# Tuning a minibinder against an anti-sigma factor antagonist

The starting design was a helical, 72-residue minibinder that laid its first two helices across an anti-sigma factor antagonist from Selenomonadaceae. All structures and binding outcomes here were predicted by computer, not measured.

Target: MEKLQISTNEMNGWHILSLSGSLDRMTSEETGKRGEELQQDIEKIAMDLSGLEYISSAGIRVLLKLAKKAKADGKKYAICGATGFVKEVLEDANMDVLVDMFDSTDQLS

Starting binder: ESLRRRILRAFREFVRRAVEEGQLDEVMRMLEEALEAADSVRPISEEAAEEMLRRGNPLDLAIAFAYYFPNP

Folding the sequences together gives this model.
Amino acid sequence: MEKLQISTNEMNGWHILSLSGSLDRMTSEETGKRGEELQQDIEKIAMDLSGLEYISSAGIRVLLKLAKKAKADGKKYAICGATGFVKEVLEDANMDVLVDMFDSTDQLS
Amino acid sequence: ESLRRRILRAFREFVRRAVEEGQLDEVMRMLEEALEAADSVRPISEEAAEEMLRRGNPLDLAIAFAYYFPNP
């Protein structure tokens, strides 16, 4: 069952992919495709996780894959807005060491 | 201290050191592979996880870490 909403926005030169719901094995493929499409012809991409209630190992792999792609292309990549359980999982996975993480998209200045 | 916390601490220490040594790409690849492996196999036993922690090599730590992640 798919319970994820994906939207896009732009702020200060950043192109933002906002996720609401659950990022898991059932929703990871679409999220990955949308993230790769968003990265085309842009310099700065951010994943806004403020609406995310759940993330699994499949979800972490998608975030990593998008981060690796951006790094390979010389682009900036950030993760924003994670709270609660989602933030704890990301920190357990060392995402805060591997990529730039911010408390909100407001810090993307 | 729980086995989970010991594994997470050991893995984070490895990741921090590897990034400081300029190995960010290698760590990201290792983590991605470990998480993918965790999706395709059933959970490892507590005894196996303790042995991986005791051996302390990077691949074993990544696999043990992935065992404690939320299911897909």

Binder helix 1 followed the target from Glu91 to Val97. Helix 2 covered the target's hydrophobic Ile60, Leu64 and Leu98 and paired acidic side chains with its Arg61, Lys68 and Lys71. Phenylalanines from helix 4 rested near target Ala93. Each mutant was compared with the reference, the best design up to that point.

## Leu8→Lys and Asp39→Glu

Leu8 in helix 1 touched target Asp92, while Asp39 in helix 2 bonded to target Ser57 and Arg61. Predicted binding was unchanged. Glu39 kept those bonds, and Lys8 formed a salt bridge to Asp92 as binder Arg4 lost its own, probably an even trade.

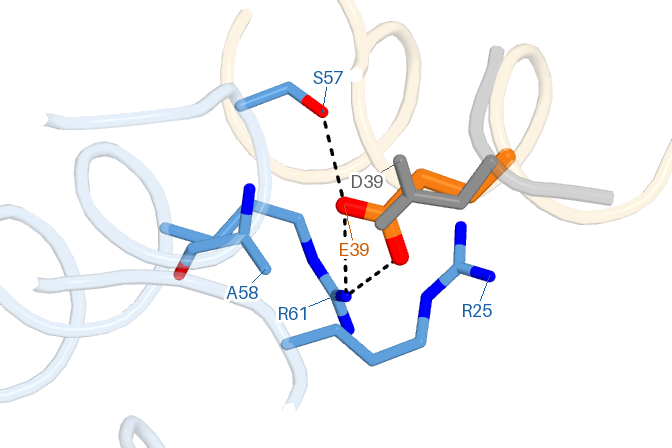
Asp39→Glu (old side chain gray, new orange) beside target Ser57, Ala58 and Arg61 (blue). Each close-up shows one of several predicted models, with close polar atoms joined by dashes; the text counts only contacts that most of the models share.

## Ala10→Pro and Arg29→Asp

Ala10 in helix 1 had no lasting target contact, and Arg29 in helix 2 grazed target Lys68. Computed binding held steady. Asp29 paired with Lys68, a gain that proline's strain on a helix may have offset.

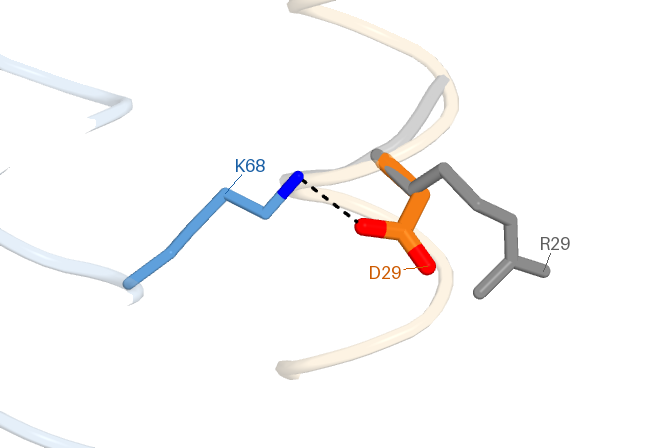
Arg29→Asp beside target Lys68.

## Met28→Tyr and Pro70→Asn

Met28 in helix 2 lay against target Leu64, Ala67, Lys68 and Leu98, while Pro70 in the tail brushed target Ser57. The model saw little difference. Asn70 made no stable contact, but Tyr28 retained most of methionine's packing, suggesting room for a ring.

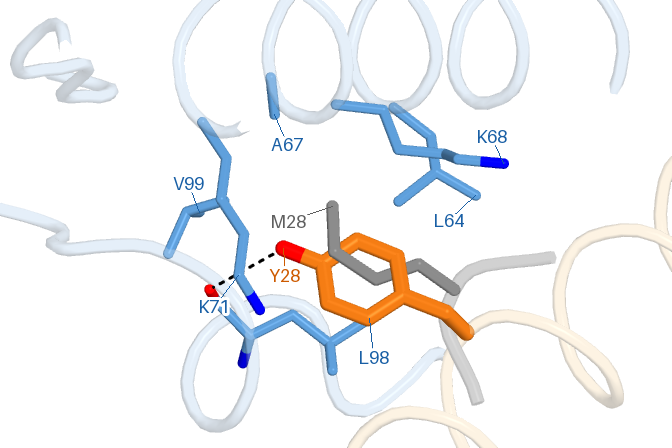
Met28→Tyr among target Leu64, Ala67, Lys68 and Leu98.

## Arg12→Trp and Leu35→Asp

Arg12 in helix 1 bonded to the target's Glu91 backbone, Asn94 and Asp96. Leu35 in helix 2 covered target Ser57, Ile60 and Arg61. Predicted binding was reduced. The binder shifted, with Trp12 against hydrophobic target residues and Asp35 paired with target Arg25. Losing either the polar network or leucine's packing could explain the drop.

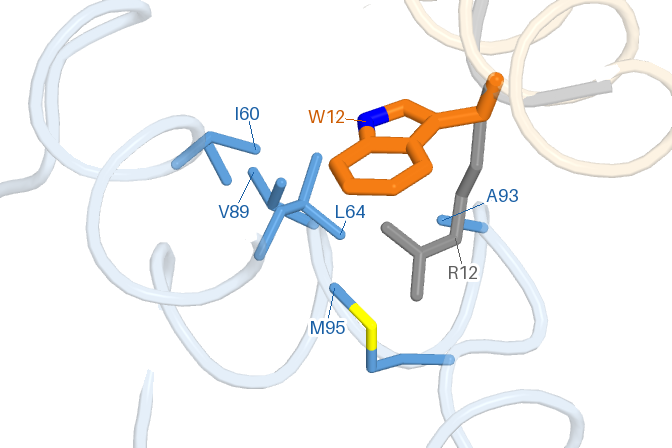
Arg12→Trp near target Ile60, Leu64, Ala93 and Met95, with the old binder overlaid on the new pose.

## Arg4→Asn and Leu8→Thr

Both original helix 1 residues contacted target Asp92. Computed binding stayed level. Thr8 still touched it while Asn4 gave up the salt bridge, which therefore looked dispensable.

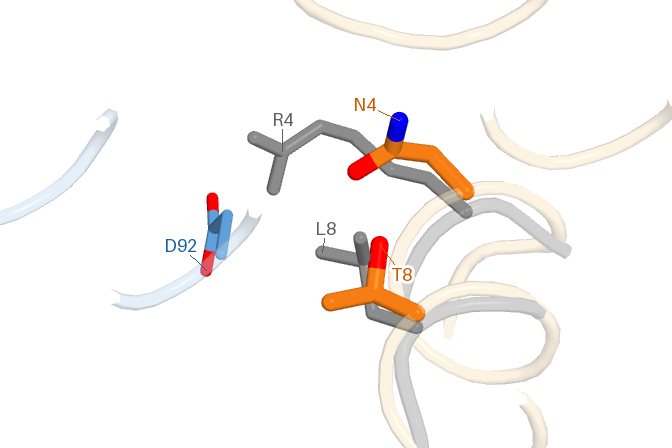
Arg4→Asn and Leu8→Thr around target Asp92.

## Arg12→Leu and Pro72→His

Arg12 held the polar network around target Asn94, and the terminal Pro72 skimmed the target near Arg25 and Ser56. Predicted binding fell sharply. Neither replacement made a lasting contact. Leucine cannot supply arginine's charge or hydrogen bonds, the likelier cause, though the changes were not separated.

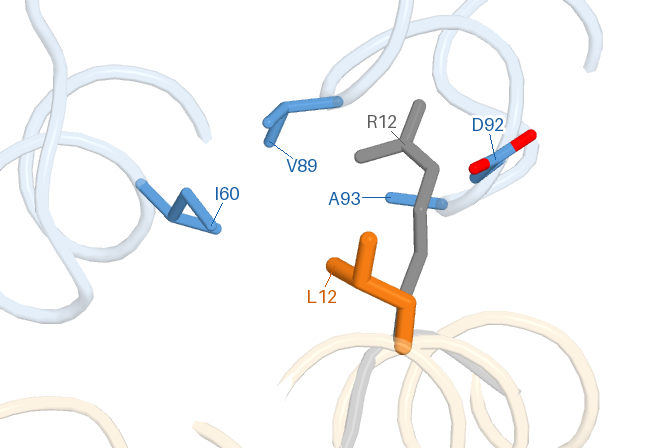
Arg12→Leu near target Asp92 and Ala93, with the old binder overlaid on the new pose.

## Phe65→Ile and Pro70→Ile

Phe65 in helix 4 leaned on target Asp92 and Ala93, while Pro70 hardly reached target Ser57. The mutant was about as likely to bind, by the model. Ile65 lost contact as Ile70 settled against Ser57, perhaps balancing out.

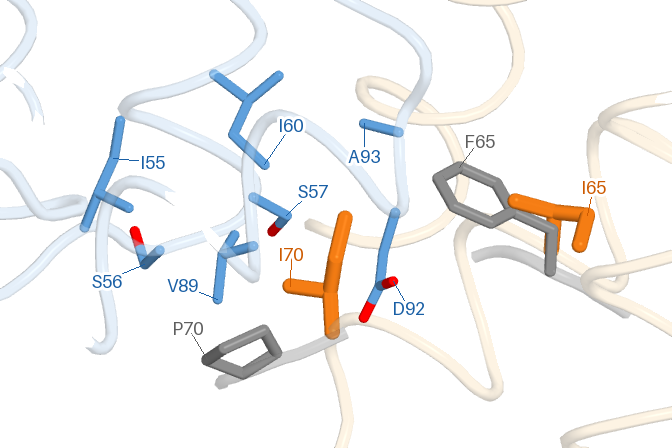
Phe65→Ile and Pro70→Ile with target Ser57, Asp92 and Ala93.

## Asp25→Glu and Arg29→Glu

On helix 2, Asp25 paired with target Lys71, and Arg29 sat near target Lys68. Predicted binding was unaffected. Glu25 lost the salt bridge to Lys71 while Glu29 gained one to Lys68, apparently a neutral exchange.

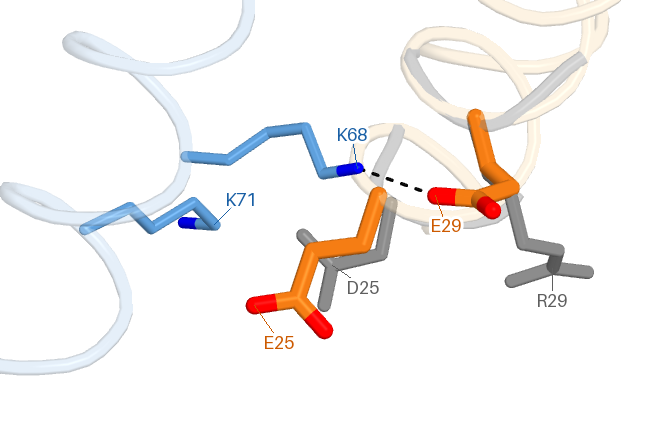
Asp25→Glu and Arg29→Glu with target Lys68 and Lys71.

## Leu35→Tyr and Pro72→Asn

Leu35 sat against target Ser57, Ile60 and Arg61, whereas Pro72 made only glancing contacts. The pair was predicted to destabilize the complex. Tyr35 also reached target Leu64, and Asn72 added backbone hydrogen bonds, but binder Met28 left target Leu98. The bulky ring may have disturbed neighboring packing.

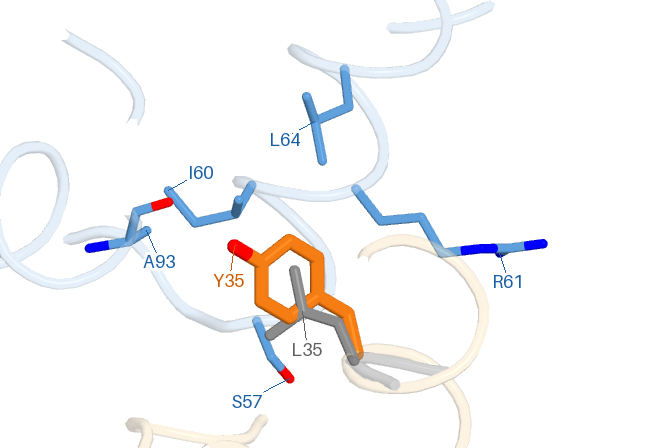
Leu35→Tyr among target Ser57, Ile60, Arg61 and Leu64.

## Leu24→Lys and Glu32→Arg

In helix 2, Leu24 touched target Lys71 and Leu98, and Glu32 paired with target Lys68. Computed binding hardly moved. Lys24 still met Leu98, and Arg32 lay along target Leu64 and Lys65, possibly compensating for the lost salt bridge.

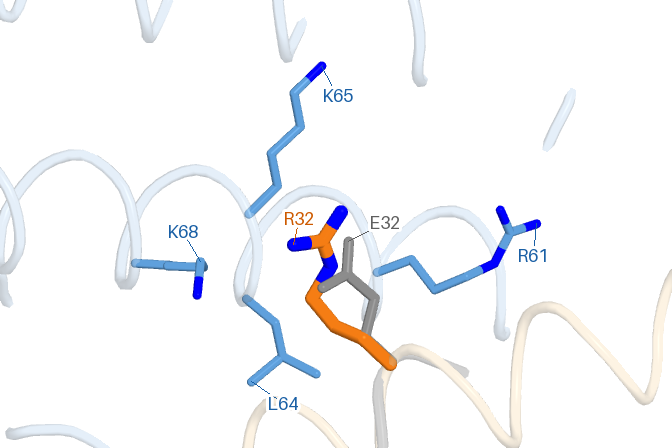
Glu32→Arg near target Leu64, Lys65 and Lys68.

## Val15→Gln and Asp39→Tyr

Val15 in helix 1 nestled against target Asn94 and Val97, while Asp39 bonded to target Ser57 and Arg61. This mutant was far less likely to bind, by the model. It could not be placed reliably, so no contacts explain the loss.

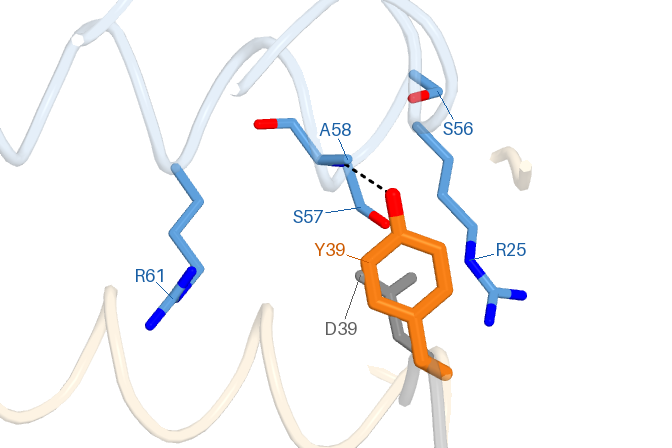
Asp39→Tyr with target Arg25, Ser57 and Arg61.

## Leu31→Pro and Glu32→Phe

Midway along helix 2, Leu31 touched target Leu64 and Glu32 paired with target Lys68. Computed binding went down steeply. No trustworthy arrangement emerged, though proline plausibly disrupted the helix.

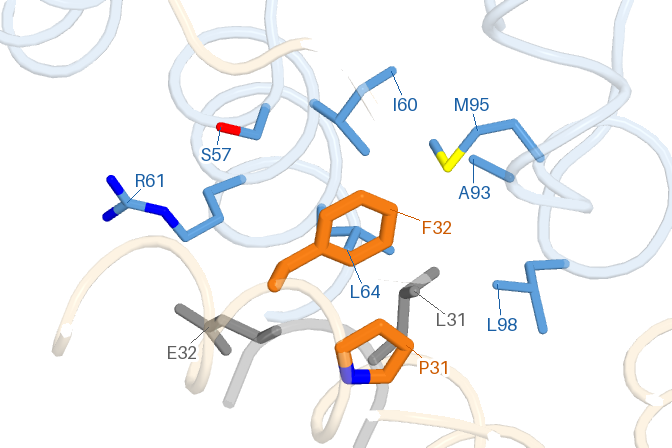
Leu31→Pro and Glu32→Phe, overlaid on the reference pose, near target Ile60, Arg61 and Leu64.

## Leu24→Lys and Asn71→Ile

Leu24 rested on target Lys71 and Leu98, and the tail's Asn71 only brushed target Tyr54. Predicted binding was greatly improved, and this mutant became the reference.

Lys24 kept leucine's contacts. Ile71 fitted against target Tyr54, Ser56 and Val89, and its backbone hydrogen-bonded to target Ser57. Salt bridges also moved, from binder Arg4 to Arg5 and from binder Asp39 to Glu36. A hydrophobic side chain fastening the tail is the likeliest explanation, although neither change was tested alone.

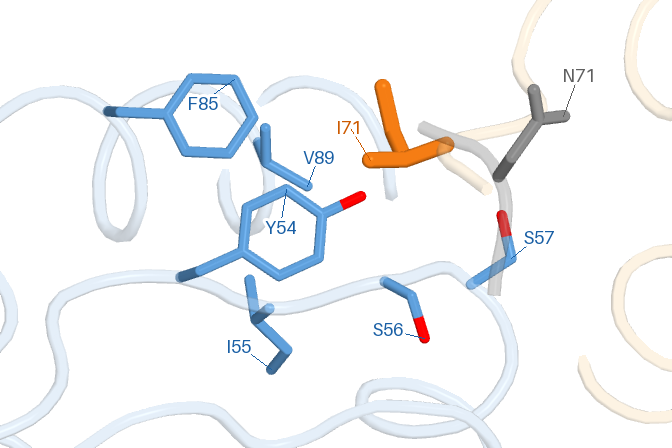
Asn71→Ile among target Tyr54, Ser56, Ser57 and Val89.

## Arg12→Gln and Glu32→Tyr

Arg12 still held its polar network, and Glu32 met target Leu64 and Lys68. The changes were predicted to destabilize the complex severely. Tyr32 traded a salt bridge for packing, while Gln12 scarcely reached target Asn94. Glutamine, though polar, probably lacked the necessary length and charge.

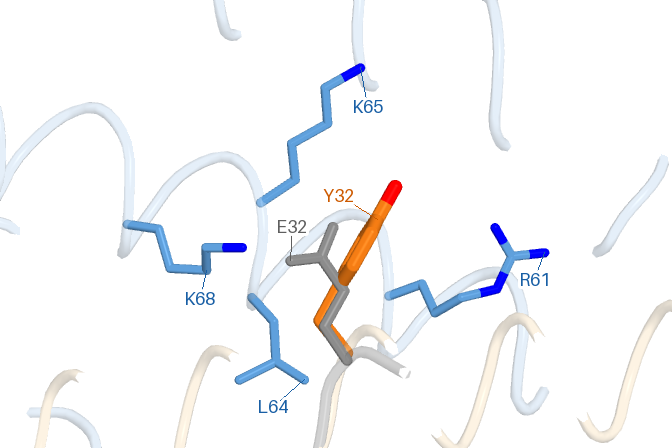
Glu32→Tyr among target Arg61, Leu64, Lys65 and Lys68.

## Leu8→Phe and Glu36→Asp

Leu8 touched target Asp92, and Glu36 in helix 2 paired with target Arg61. Computed binding went down. Both replacements kept those contacts, leaving the cause unclear, although binder Arg5 lost its salt bridge to Asp92.

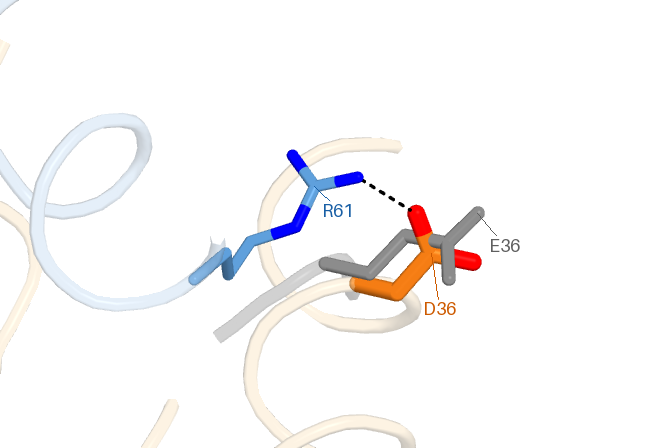
Glu36→Asp beside target Arg61.

## Ala38→Tyr and Asp39→Tyr

Late in helix 2, Ala38 had no regular partner, and Asp39 now paired with target Arg25. Predicted binding was improved, and both changes joined the reference. Tyr38 made no steady contact, while Tyr39 lay against Arg25. Aromatic rings suit arginine's flat charged group, which may explain the gain, but either tyrosine could have contributed.

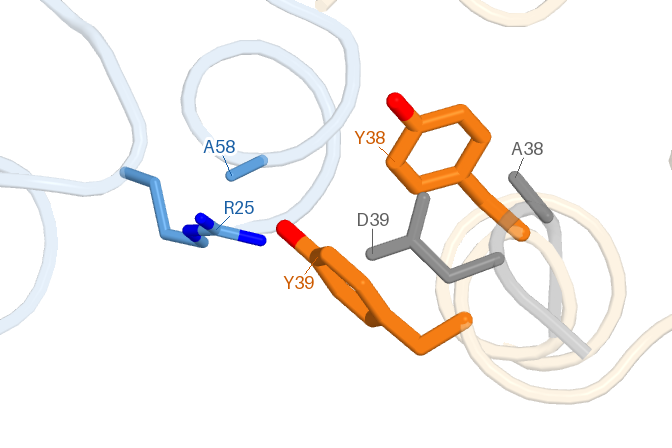
Ala38→Tyr and Asp39→Tyr with target Arg25 and Ala58.

## Val15→Thr and Pro72→Leu

Val15 touched target Asn94, Val97 and Leu98, and Pro72's backbone bonded to target Tyr54. By the model, binding became much less likely. Those contacts survived, and Thr15 added a hydrogen bond to Asn94, but binder Val19 lost target Val97. A hydroxyl may be costly in this greasy patch, or the tail may have needed proline's rigidity.

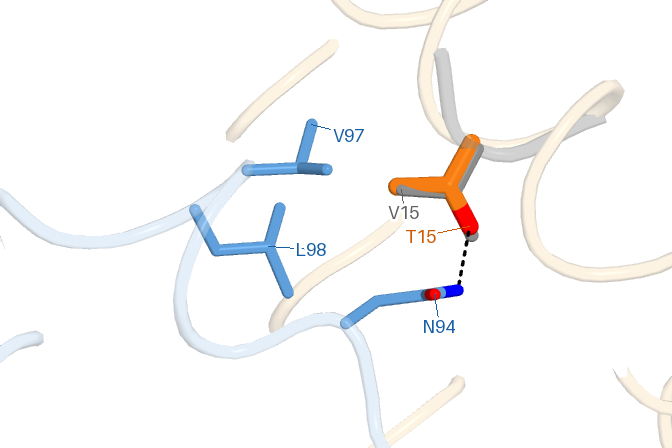
Val15→Thr beside target Asn94, Val97 and Leu98.

## Phe11→Tyr and Pro70→Ile

Phe11 in helix 1 grazed target Asn94, as Pro70 did target Ser57. The result was reduced predicted binding. Both contacts stayed marginal and offer little explanation, though binder Arg5 lost its link to target Asp92.

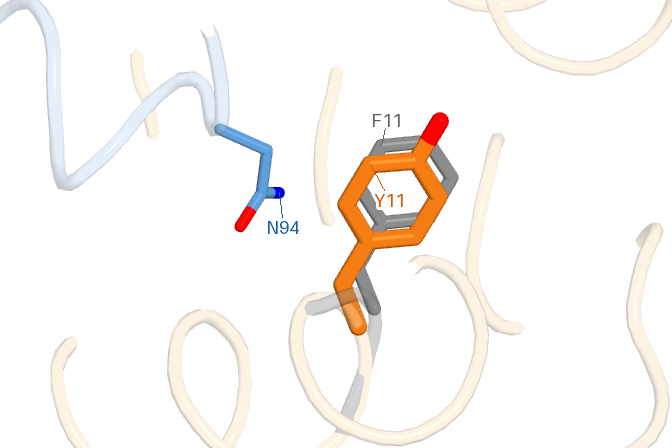
Phe11→Tyr near target Asn94.

## Phe11→Tyr and Lys24→Ser

Phe11 sat close to target Asn94, while Lys24 lay across target Lys71 and Leu98. Computed binding dropped heavily. Tyr11 made only faint contacts, and binder Arg12 lost its bond to target Glu91. Ser24 hydrogen-bonded to Lys71 but missed Leu98, suggesting that position 24 needs the longer carbon chain of leucine or lysine.

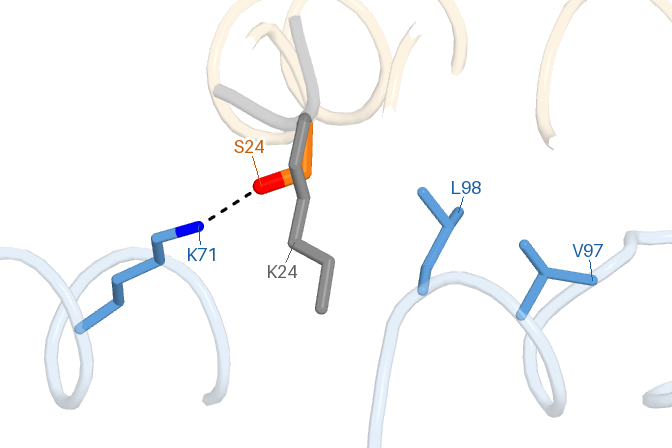
Lys24→Ser with target Lys71, Val97 and Leu98.

## The resulting design

The best design carried Leu24→Lys, Ala38→Tyr, Asp39→Tyr and Asn71→Ile. Its interface was confidently modelled, and its predicted binding was far better than at the start.

Final binder: ESLRRRILRAFREFVRRAVEEGQKDEVMRMLEEALEAYYSVRPISEEAAEEMLRRGNPLDLAIAFAYYFPIP

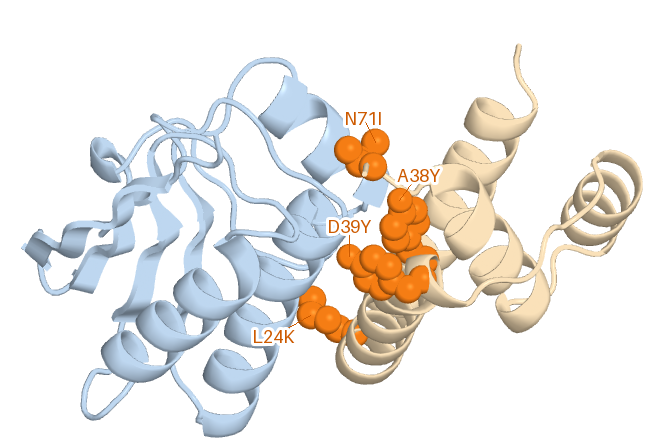
The final complex, with the target pale blue, the binder pale orange and the changed side chains as orange spheres.

## What this target wants

The predictions favor arginine at binder position 12, reaching the target's Glu91 backbone, Asn94 and Asp96. Every mutant that replaced it fared worse, though each carried a second change. They also favor hydrophobic packing from binder Val15, Met28, Leu31 and Leu35 across target Ile60, Leu64, Val97 and Leu98, with a long side chain at position 24. The gains came with a hydrophobic residue at binder position 71, beside target Tyr54 and Val89, and with tyrosines at 38 and 39, the latter against target Arg25.

Acidic residues on helix 2 complement the target's Arg61, Lys68 and Lys71, but several individual salt bridges appeared exchangeable. The predictions argue against polar residues at binder position 15, charge or extra bulk at 35, serine at 24, proline within helix 2 and probably tyrosine at 11.